The binder covers a largely helical surface of a NadR/Ttd14 AAA domain-containing protein from an unclassified Bacteroidota bacterium. Aromatic and aliphatic side chains lie along the middle of this surface, with charged and polar groups on the helices and loops around them.

Target sequence, possibly one domain of the protein: MKKIVLIGAESTGKTTMAKQLAKYYNTIFLHEYAREYIENLKRNYCYKDLIKISKKQIELENKYKKKANKYFFLDTDLIITKIWFLEVFKKIPYFLEKKILENKADLYLIMATDIKWEFDKTRENGNQKIRNYLQNLYEKELINYNFNYEIIKGKNEKRFENALLKIENFFSKKIIF

Starting design, a 77-residue minibinder: QEEEFNVSPSGYKFAKEIFEEAKASGSSSSLSSLLSFDKSSFTFLFLRGFLEVVARESKDEEDKRLIYRELEEAARQ

Modelled complex:
Amino acid sequence: MKKIVLIGAESTGKTTMAKQLAKYYNTIFLHEYAREYIENLKRNYCYKDLIKISKKQIELENKYKKKANKYFFLDTDLIITKIWFLEVFKKIPYFLEKKILENKADLYLIMATDIKWEFDKTRENGNQKIRNYLQNLYEKELINYNFNYEIIKGKNEKRFENALLKIENFFSKKIIF
Amino acid sequence: QEEEFNVSPSGYKFAKEIFEEAKASGSSSSLSSLLSFDKSSFTFLFLRGFLEVVARESKDEEDKRLIYRELEEAARQ
Repeated sequence: MKKIVLIGAESTGKTTMAKQLAKYYNTIFLHEYAREYIENLKRNYCYKDLIKISKKQIELENKYKKKANKYFFLDTDLIITKIWFLEVFKKIPYFLEKKILENKADLYLIMATDIKWEFDKTRENGNQKIRNYLQNLYEKELINYNFNYEIIKGKNEKRFENALLKIENFFSKKIIF
Repeated sequence: QEEEFNVSPSGYKFAKEIFEEAKASGSSSSLSSLLSFDKSSFTFLFLRGFLEVVARESKDEEDKRLIYRELEEAARQ
């Protein structure tokens, strides 16, 4: 079984891609638990919330991988959670680094931020700036870990086709022309 | 003991610059537009943490009130 993680900022189509890939390969994907946790939170989040989210995500990953067939797709990763800890709390819990290494994916798919700007200038500029800021942090961490990753570009059906090509090329020895 | 946000220097600088740009644009809705992400998205969660500290450390009481108000409103969706 091969683990494939999708990473990307909001509006990159990450979750849609995870669903499409899981359907194509007749397997499952694991949703980002942080979303469920935060949606039900009646206050601003704190450091202990990130700890709970991290531990639950690990638990769910271990449970769900037993149901996967050939590939297991994840809509999140502990690398994202580590960046979250560092950016807003400047520290990480003692267990996180070990778990990132133990649970590394076989391939990381980074969803490119190539969406056209159709919003007002202020919203468009701010939204794109924060997306670019986060994307840079994600890529830097993957490089630092020397993890395998591919960047997925394109729109609509072409974006999905590009992801399939990257996955197949990575896990299979194909005739290169 | 570790309940407060303590943001990276780059995150603080980034958020302060974005806030000042939104404020300078002259649009009353500029900050609310910046916070128009889904409240459970990482984009919003990072920005919420960053702006919380910008407000907390600001010496401008109007800036504090504006940021806290907009963060609270954005969280309600």

The binder lays its N-terminal loop along target residues E87 to K90. Its first two helices reach the target helix carrying N127, I130 and Y133, and its third sits against the target's Y45 and W84. All the structures here, and every gain, loss or tie, come from computation rather than measurement. Changes always refer to the binder, and each variant is compared with the current lead, initially the starting design.

F14N/F42L is predicted to weaken binding. In the first helix, F14 lies against the target's K129, I130 and Y133, which the small, polar asparagine only grazes. In the third, leucine keeps F42's contacts with target E32 and W84 but loses I80. Both changes reduce nonpolar coverage, and either could be responsible.

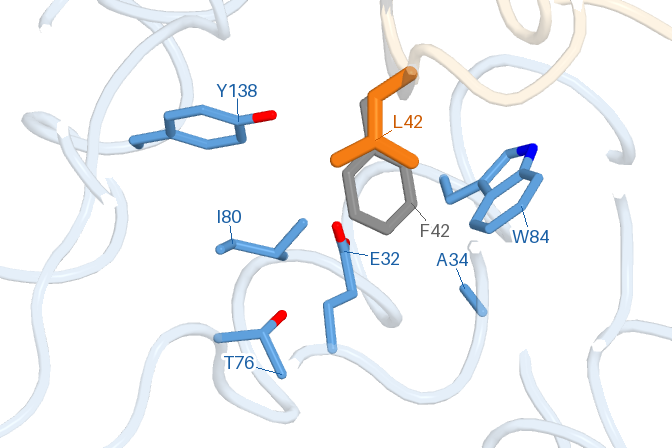
F42L near target E32, I80 and W84, with the old side chain in gray, the new one in orange and target residues in blue. These views use one predicted model apiece and draw its polar contacts as dashes; some don't hold up in repeat predictions, and the text doesn't count them.

With N6Y/S36Y, the modelled interaction gets much weaker. The backbone of binder N6 hydrogen-bonds to the backbone of target V88, F89 and K90. Tyrosine keeps only the bond to V88, and nearby binder S8 loses its backbone bond to target E87. Position 36 has little contact either way, so I suspect the disturbed loop pairing.

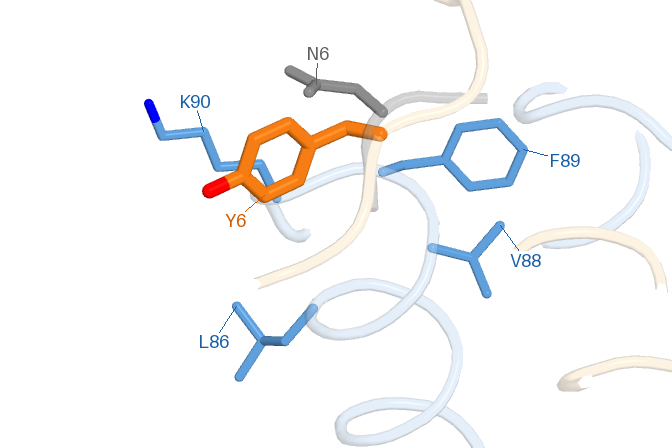
N6Y beside target V88, F89 and K90.

E2L/F5W is predicted to bind far worse. Leucine near the N-terminus merely brushes target N44. F5 nestles among the target's N44, Y45, V88 and F89; tryptophan gains a hydrogen bond to the Y45 backbone but gives up N44, and binder N6 loses its hold on F89. The larger ring may push the loop out of place.

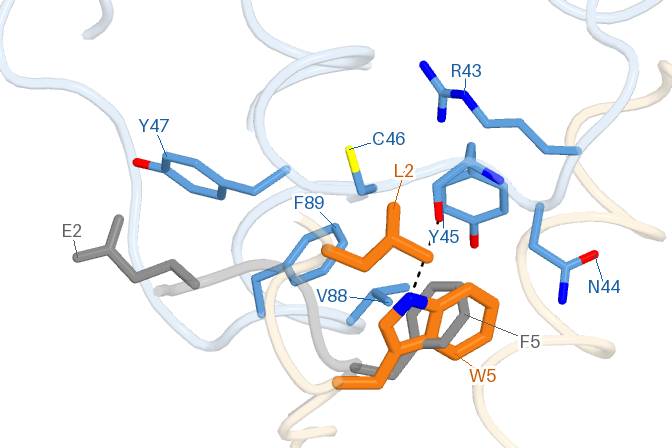
E2L and F5W with target N44, Y45, V88 and F89.

For S8H/E52L, predicted binding weakens sharply. Histidine preserves the loop's backbone bond to target E87 but loses the additional hydrogen bond made by S8, whose short hydroxyl is well suited to a nearby carboxylate. Position 52 hardly reaches target N44 before or after. The lost bond is the visible suspect, though it may not explain so large a drop.

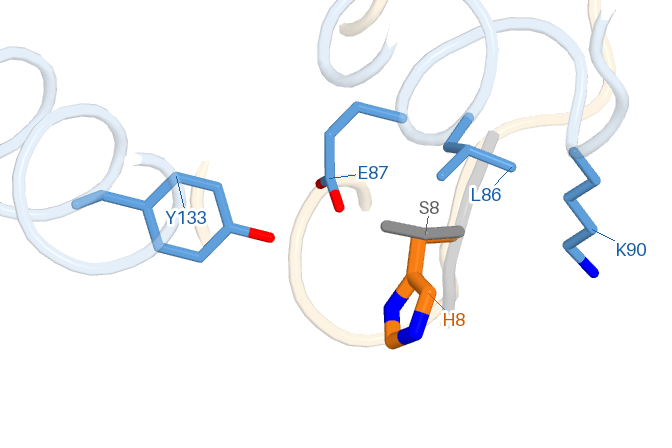
S8H next to target L86, E87 and K90.

S41N/R48G gives a weaker modelled interaction. Binder S41, in the loop before the third helix, hydrogen-bonds to target E10, and R48, within that helix, to target N44. Both bonds disappear. Glycine may also loosen the helix, so the cost could lie partly in the binder's own fold.

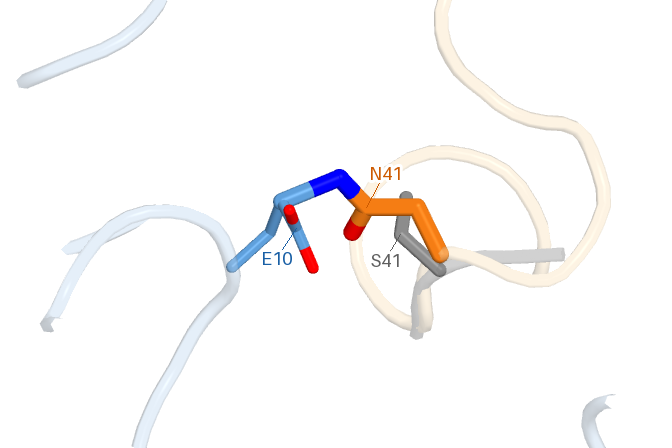
S41N opposite target E10.

K39L/F46Q is predicted to weaken binding greatly, and the binder can no longer be placed with confidence. Loop residue K39 is peripheral, whereas F46 sits against the target's I83, W84, E87 and L134. A polar amide in that mostly greasy site is the likelier problem, but there are no reliable new contacts to check.

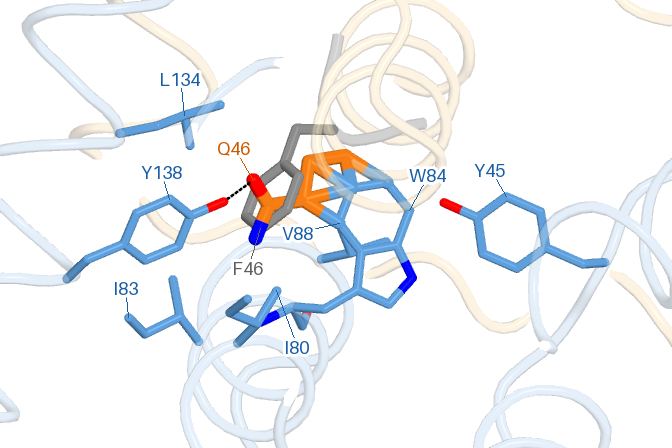
F46Q with target I83, W84 and L134.

G11K/S30F is also predicted to bind much worse, with no trustworthy arrangement of the complex. Binder G11, in the first helix, comes close enough for its backbone to hydrogen-bond to target Y133, while S30 has no stable target contact. Lysine may crowd that close approach, although an effect of phenylalanine on the second helix cannot be excluded.

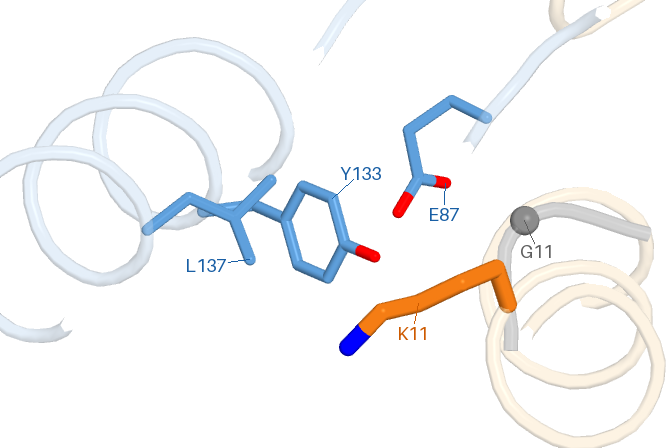
G11K near target E87, Y133 and L137.

Under G11D/L45S, the modelled interaction becomes far weaker and the binder's position is again uncertain. Binder L45 normally fits among the target's I38, Y45 and W84, a space serine is too small and polar to fill well. Aspartate at 11 would meanwhile bring negative charge near target E87. Either could do damage.

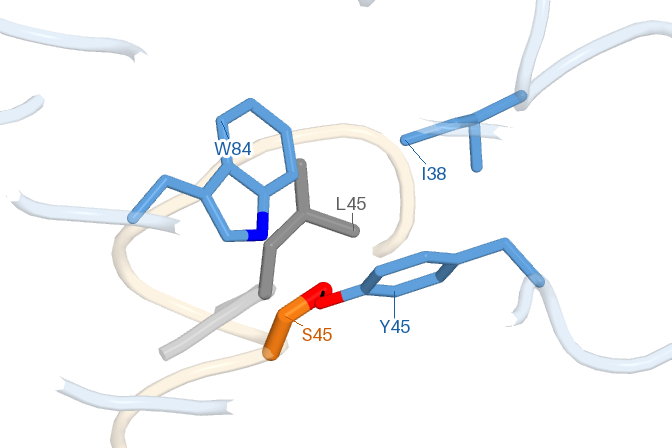
L45S facing target I38, Y45 and W84.

S40Y/F46M is predicted to strengthen binding. Tyrosine gives up the serine's hydrogen bonds to target R35 and E39, but its broad ring still lies against them and I38. Methionine, flexible and still nonpolar, keeps target E87 and L134 and trades I83 and W84 for Y133. Binder F42 now reaches target L134 and Y138, and D38 no longer sits close to the like charge of target E39. The gain may come from this resettling, with neither change separable from the other. Both are carried forward in the new lead.

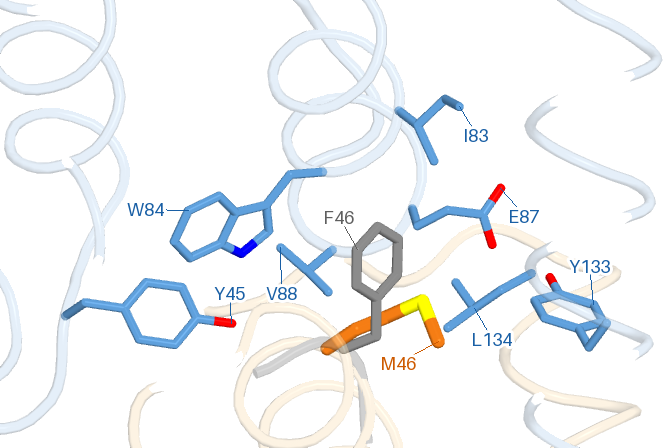
F46M among target W84, E87, Y133 and L134.

T43G/L45F is predicted to bind worse than the current lead. Glycine all but loses the threonine's contact with target L134 and may destabilize the third helix. Phenylalanine keeps the leucine's partners, target I38, Y45 and W84, so the contacts point more toward position 43, without clearing the larger ring.

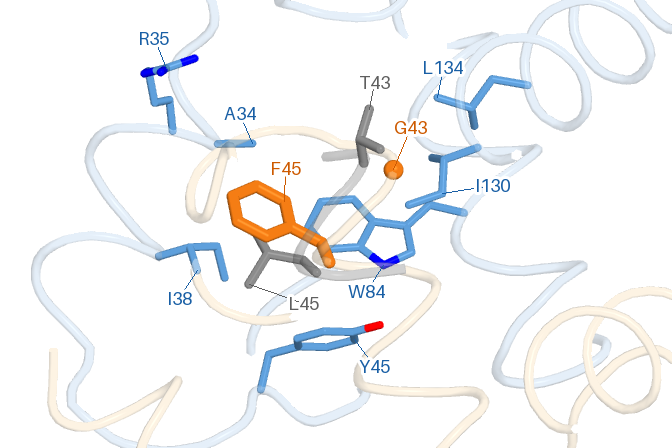
T43G and L45F with target I38, Y45, W84 and L134.

With F37E/F42P, the modelled interaction gets stronger. At the end of the second helix, glutamate replaces the ring's packing against target E10, N127 and I130 with a hydrogen bond to N127. Proline keeps target I80 and W84 and picks up E32, while releasing I83, L134 and Y138. Proline often suits the first turn of a helix and may steady this one, which could explain why it fares differently from leucine, though their accompanying changes differ too. The pair joins S40Y/F46M in the current lead.

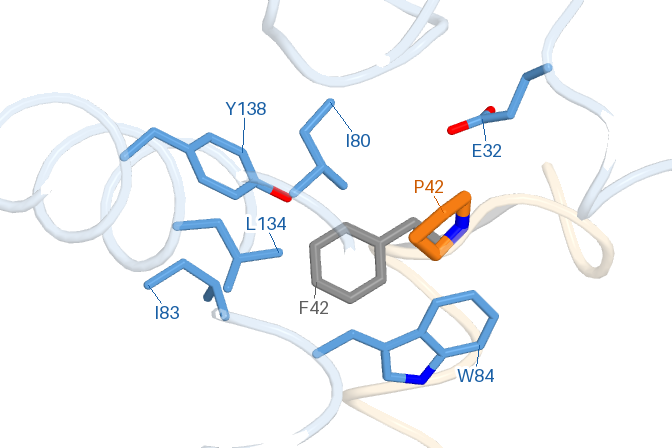
F42P beside target E32, I80 and W84.

E4K/E37P weakens the predicted binding. Loop position 4 only skims target F89 with either charge. Proline at 37 loses the bond to target N127 and makes no lasting contact, while binder L34 also leaves N127 and S10 loses its bond to target Y133. A proline late in a helix may distort it and shift its neighbours.

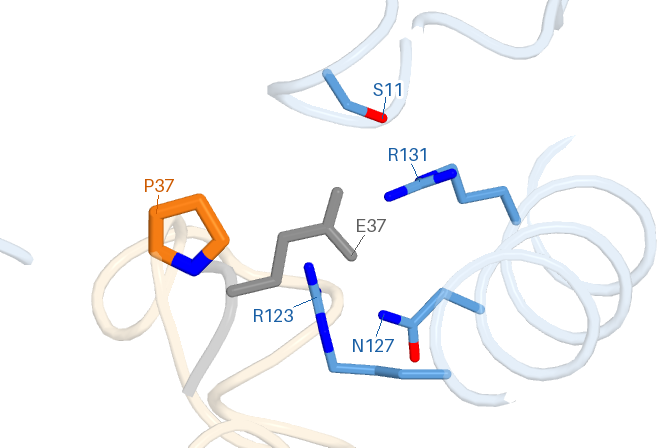
E37P near target R123, N127 and R131.

G11N/F50Y is predicted to bind worse. Asparagine hydrogen-bonds to target E87 and Y133, and the tyrosine, in the third helix, also bonds to E87 while trading F50's contact with Y133 for I130. Binder S8, however, loses its whole grip on E87. The new polar groups appear to displace an existing interaction.

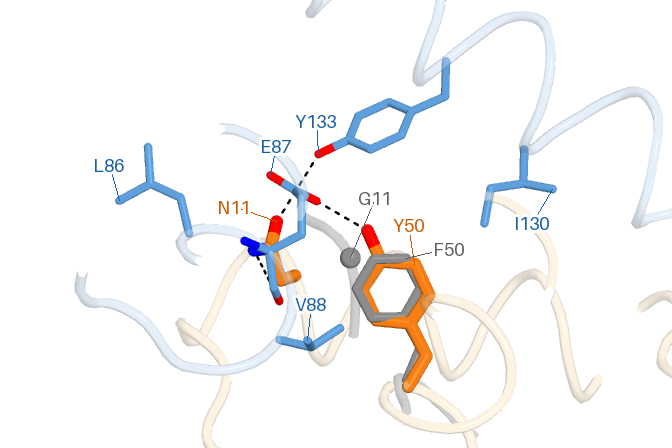
G11N and F50Y around target E87, I130 and Y133.

G11M/Y40F makes the modelled interaction much weaker. Phenylalanine keeps the tyrosine's packing on target R35, I38 and E39. Methionine lies against target E87, I130 and Y133, but the backbone bond from position 11 to Y133 goes, as does the bond from binder S10. A side chain here probably wedges the first helix away, which fits the other replacements of G11, although none is tested alone.

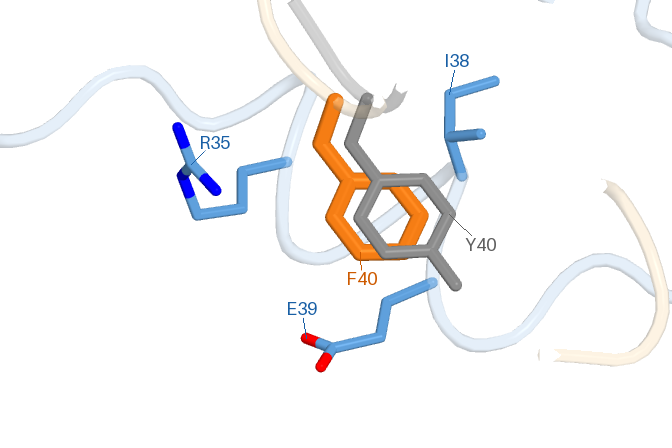
Y40F against target R35, I38 and E39.

E2A/E37I leaves predicted binding about the same, and the current lead stays. Alanine drops the N-terminal contact with target C46, and isoleucine rests against target N127 in place of a hydrogen bond. Unless the effects cancel, neither glutamate is essential, so the earlier proline result probably reflects more than a lost bond.

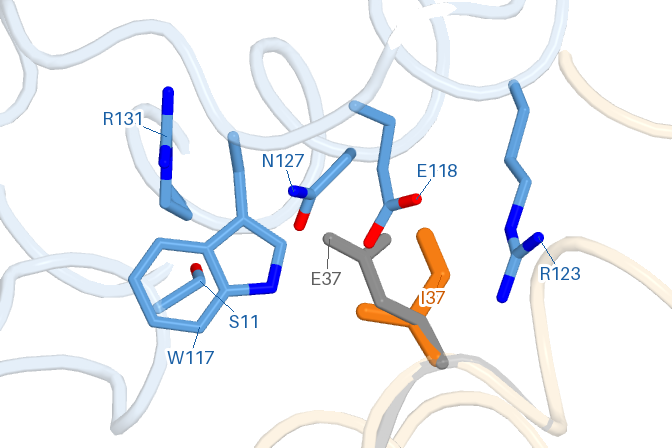
E37I near target R123, N127 and R131.

For V7I/F50Y, the modelled interaction gets weaker. Isoleucine touches target V88 just as valine does. Tyrosine again bonds to target E87, this time losing F50's packing on V88, and binder F44 comes off target I130. Both variants containing F50Y fall behind, suggesting that the hydroxyl fits poorly, though each carries another change.

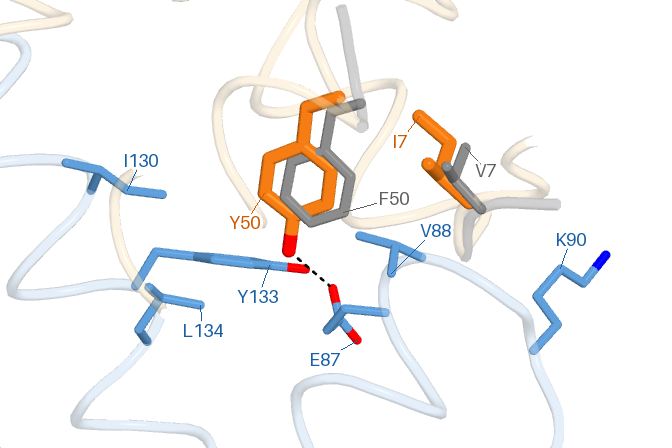
V7I and F50Y with target E87, V88 and Y133.

The best design overall carries F37E/S40Y/F42P/F46M. It is predicted to bind better than the starting design, and its interface is modelled with confidence.

Final sequence: QEEEFNVSPSGYKFAKEIFEEAKASGSSSSLSSLLSEDKYSPTFLMLRGFLEVVARESKDEEDKRLIYRELEEAARQ

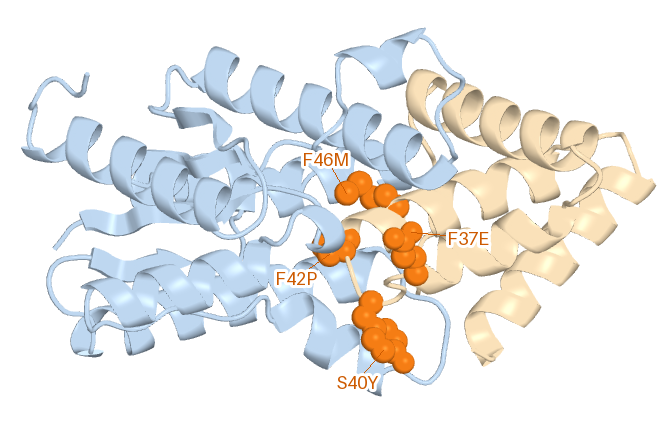
The final complex, with the target in pale blue, the binder in pale orange and side chains that differ from the start as orange spheres.

For this target, the predictions favor a nonpolar centre held in place by closely fitted hydrogen bonds, with the caveat that every change comes paired. Binder L45 covers the target's I38, Y45 and W84. M46 lies against target I83, W84, V88 and L134 in the final model, and F50 against V88 and Y133. These positions appear to want hydrophobic side chains without added polar groups. At the flanks, the models favor aromatic rings at 14, over target I130 and Y133, and at 40, over target R35, I38 and E39. Proline is accepted at 42, near the start of its helix, while 37 takes glutamate or isoleucine.

The close approaches seem the least forgiving. The predictions favor keeping binder F5, N6 and S8, so that the loop stays paired with target E87 to K90, and glycine at 11 against target Y133. They argue against bulkier residues at those positions, proline at 37, glycine at 43 or 48, and new hydrogen bonds to target E87 that come at the expense of an existing fit.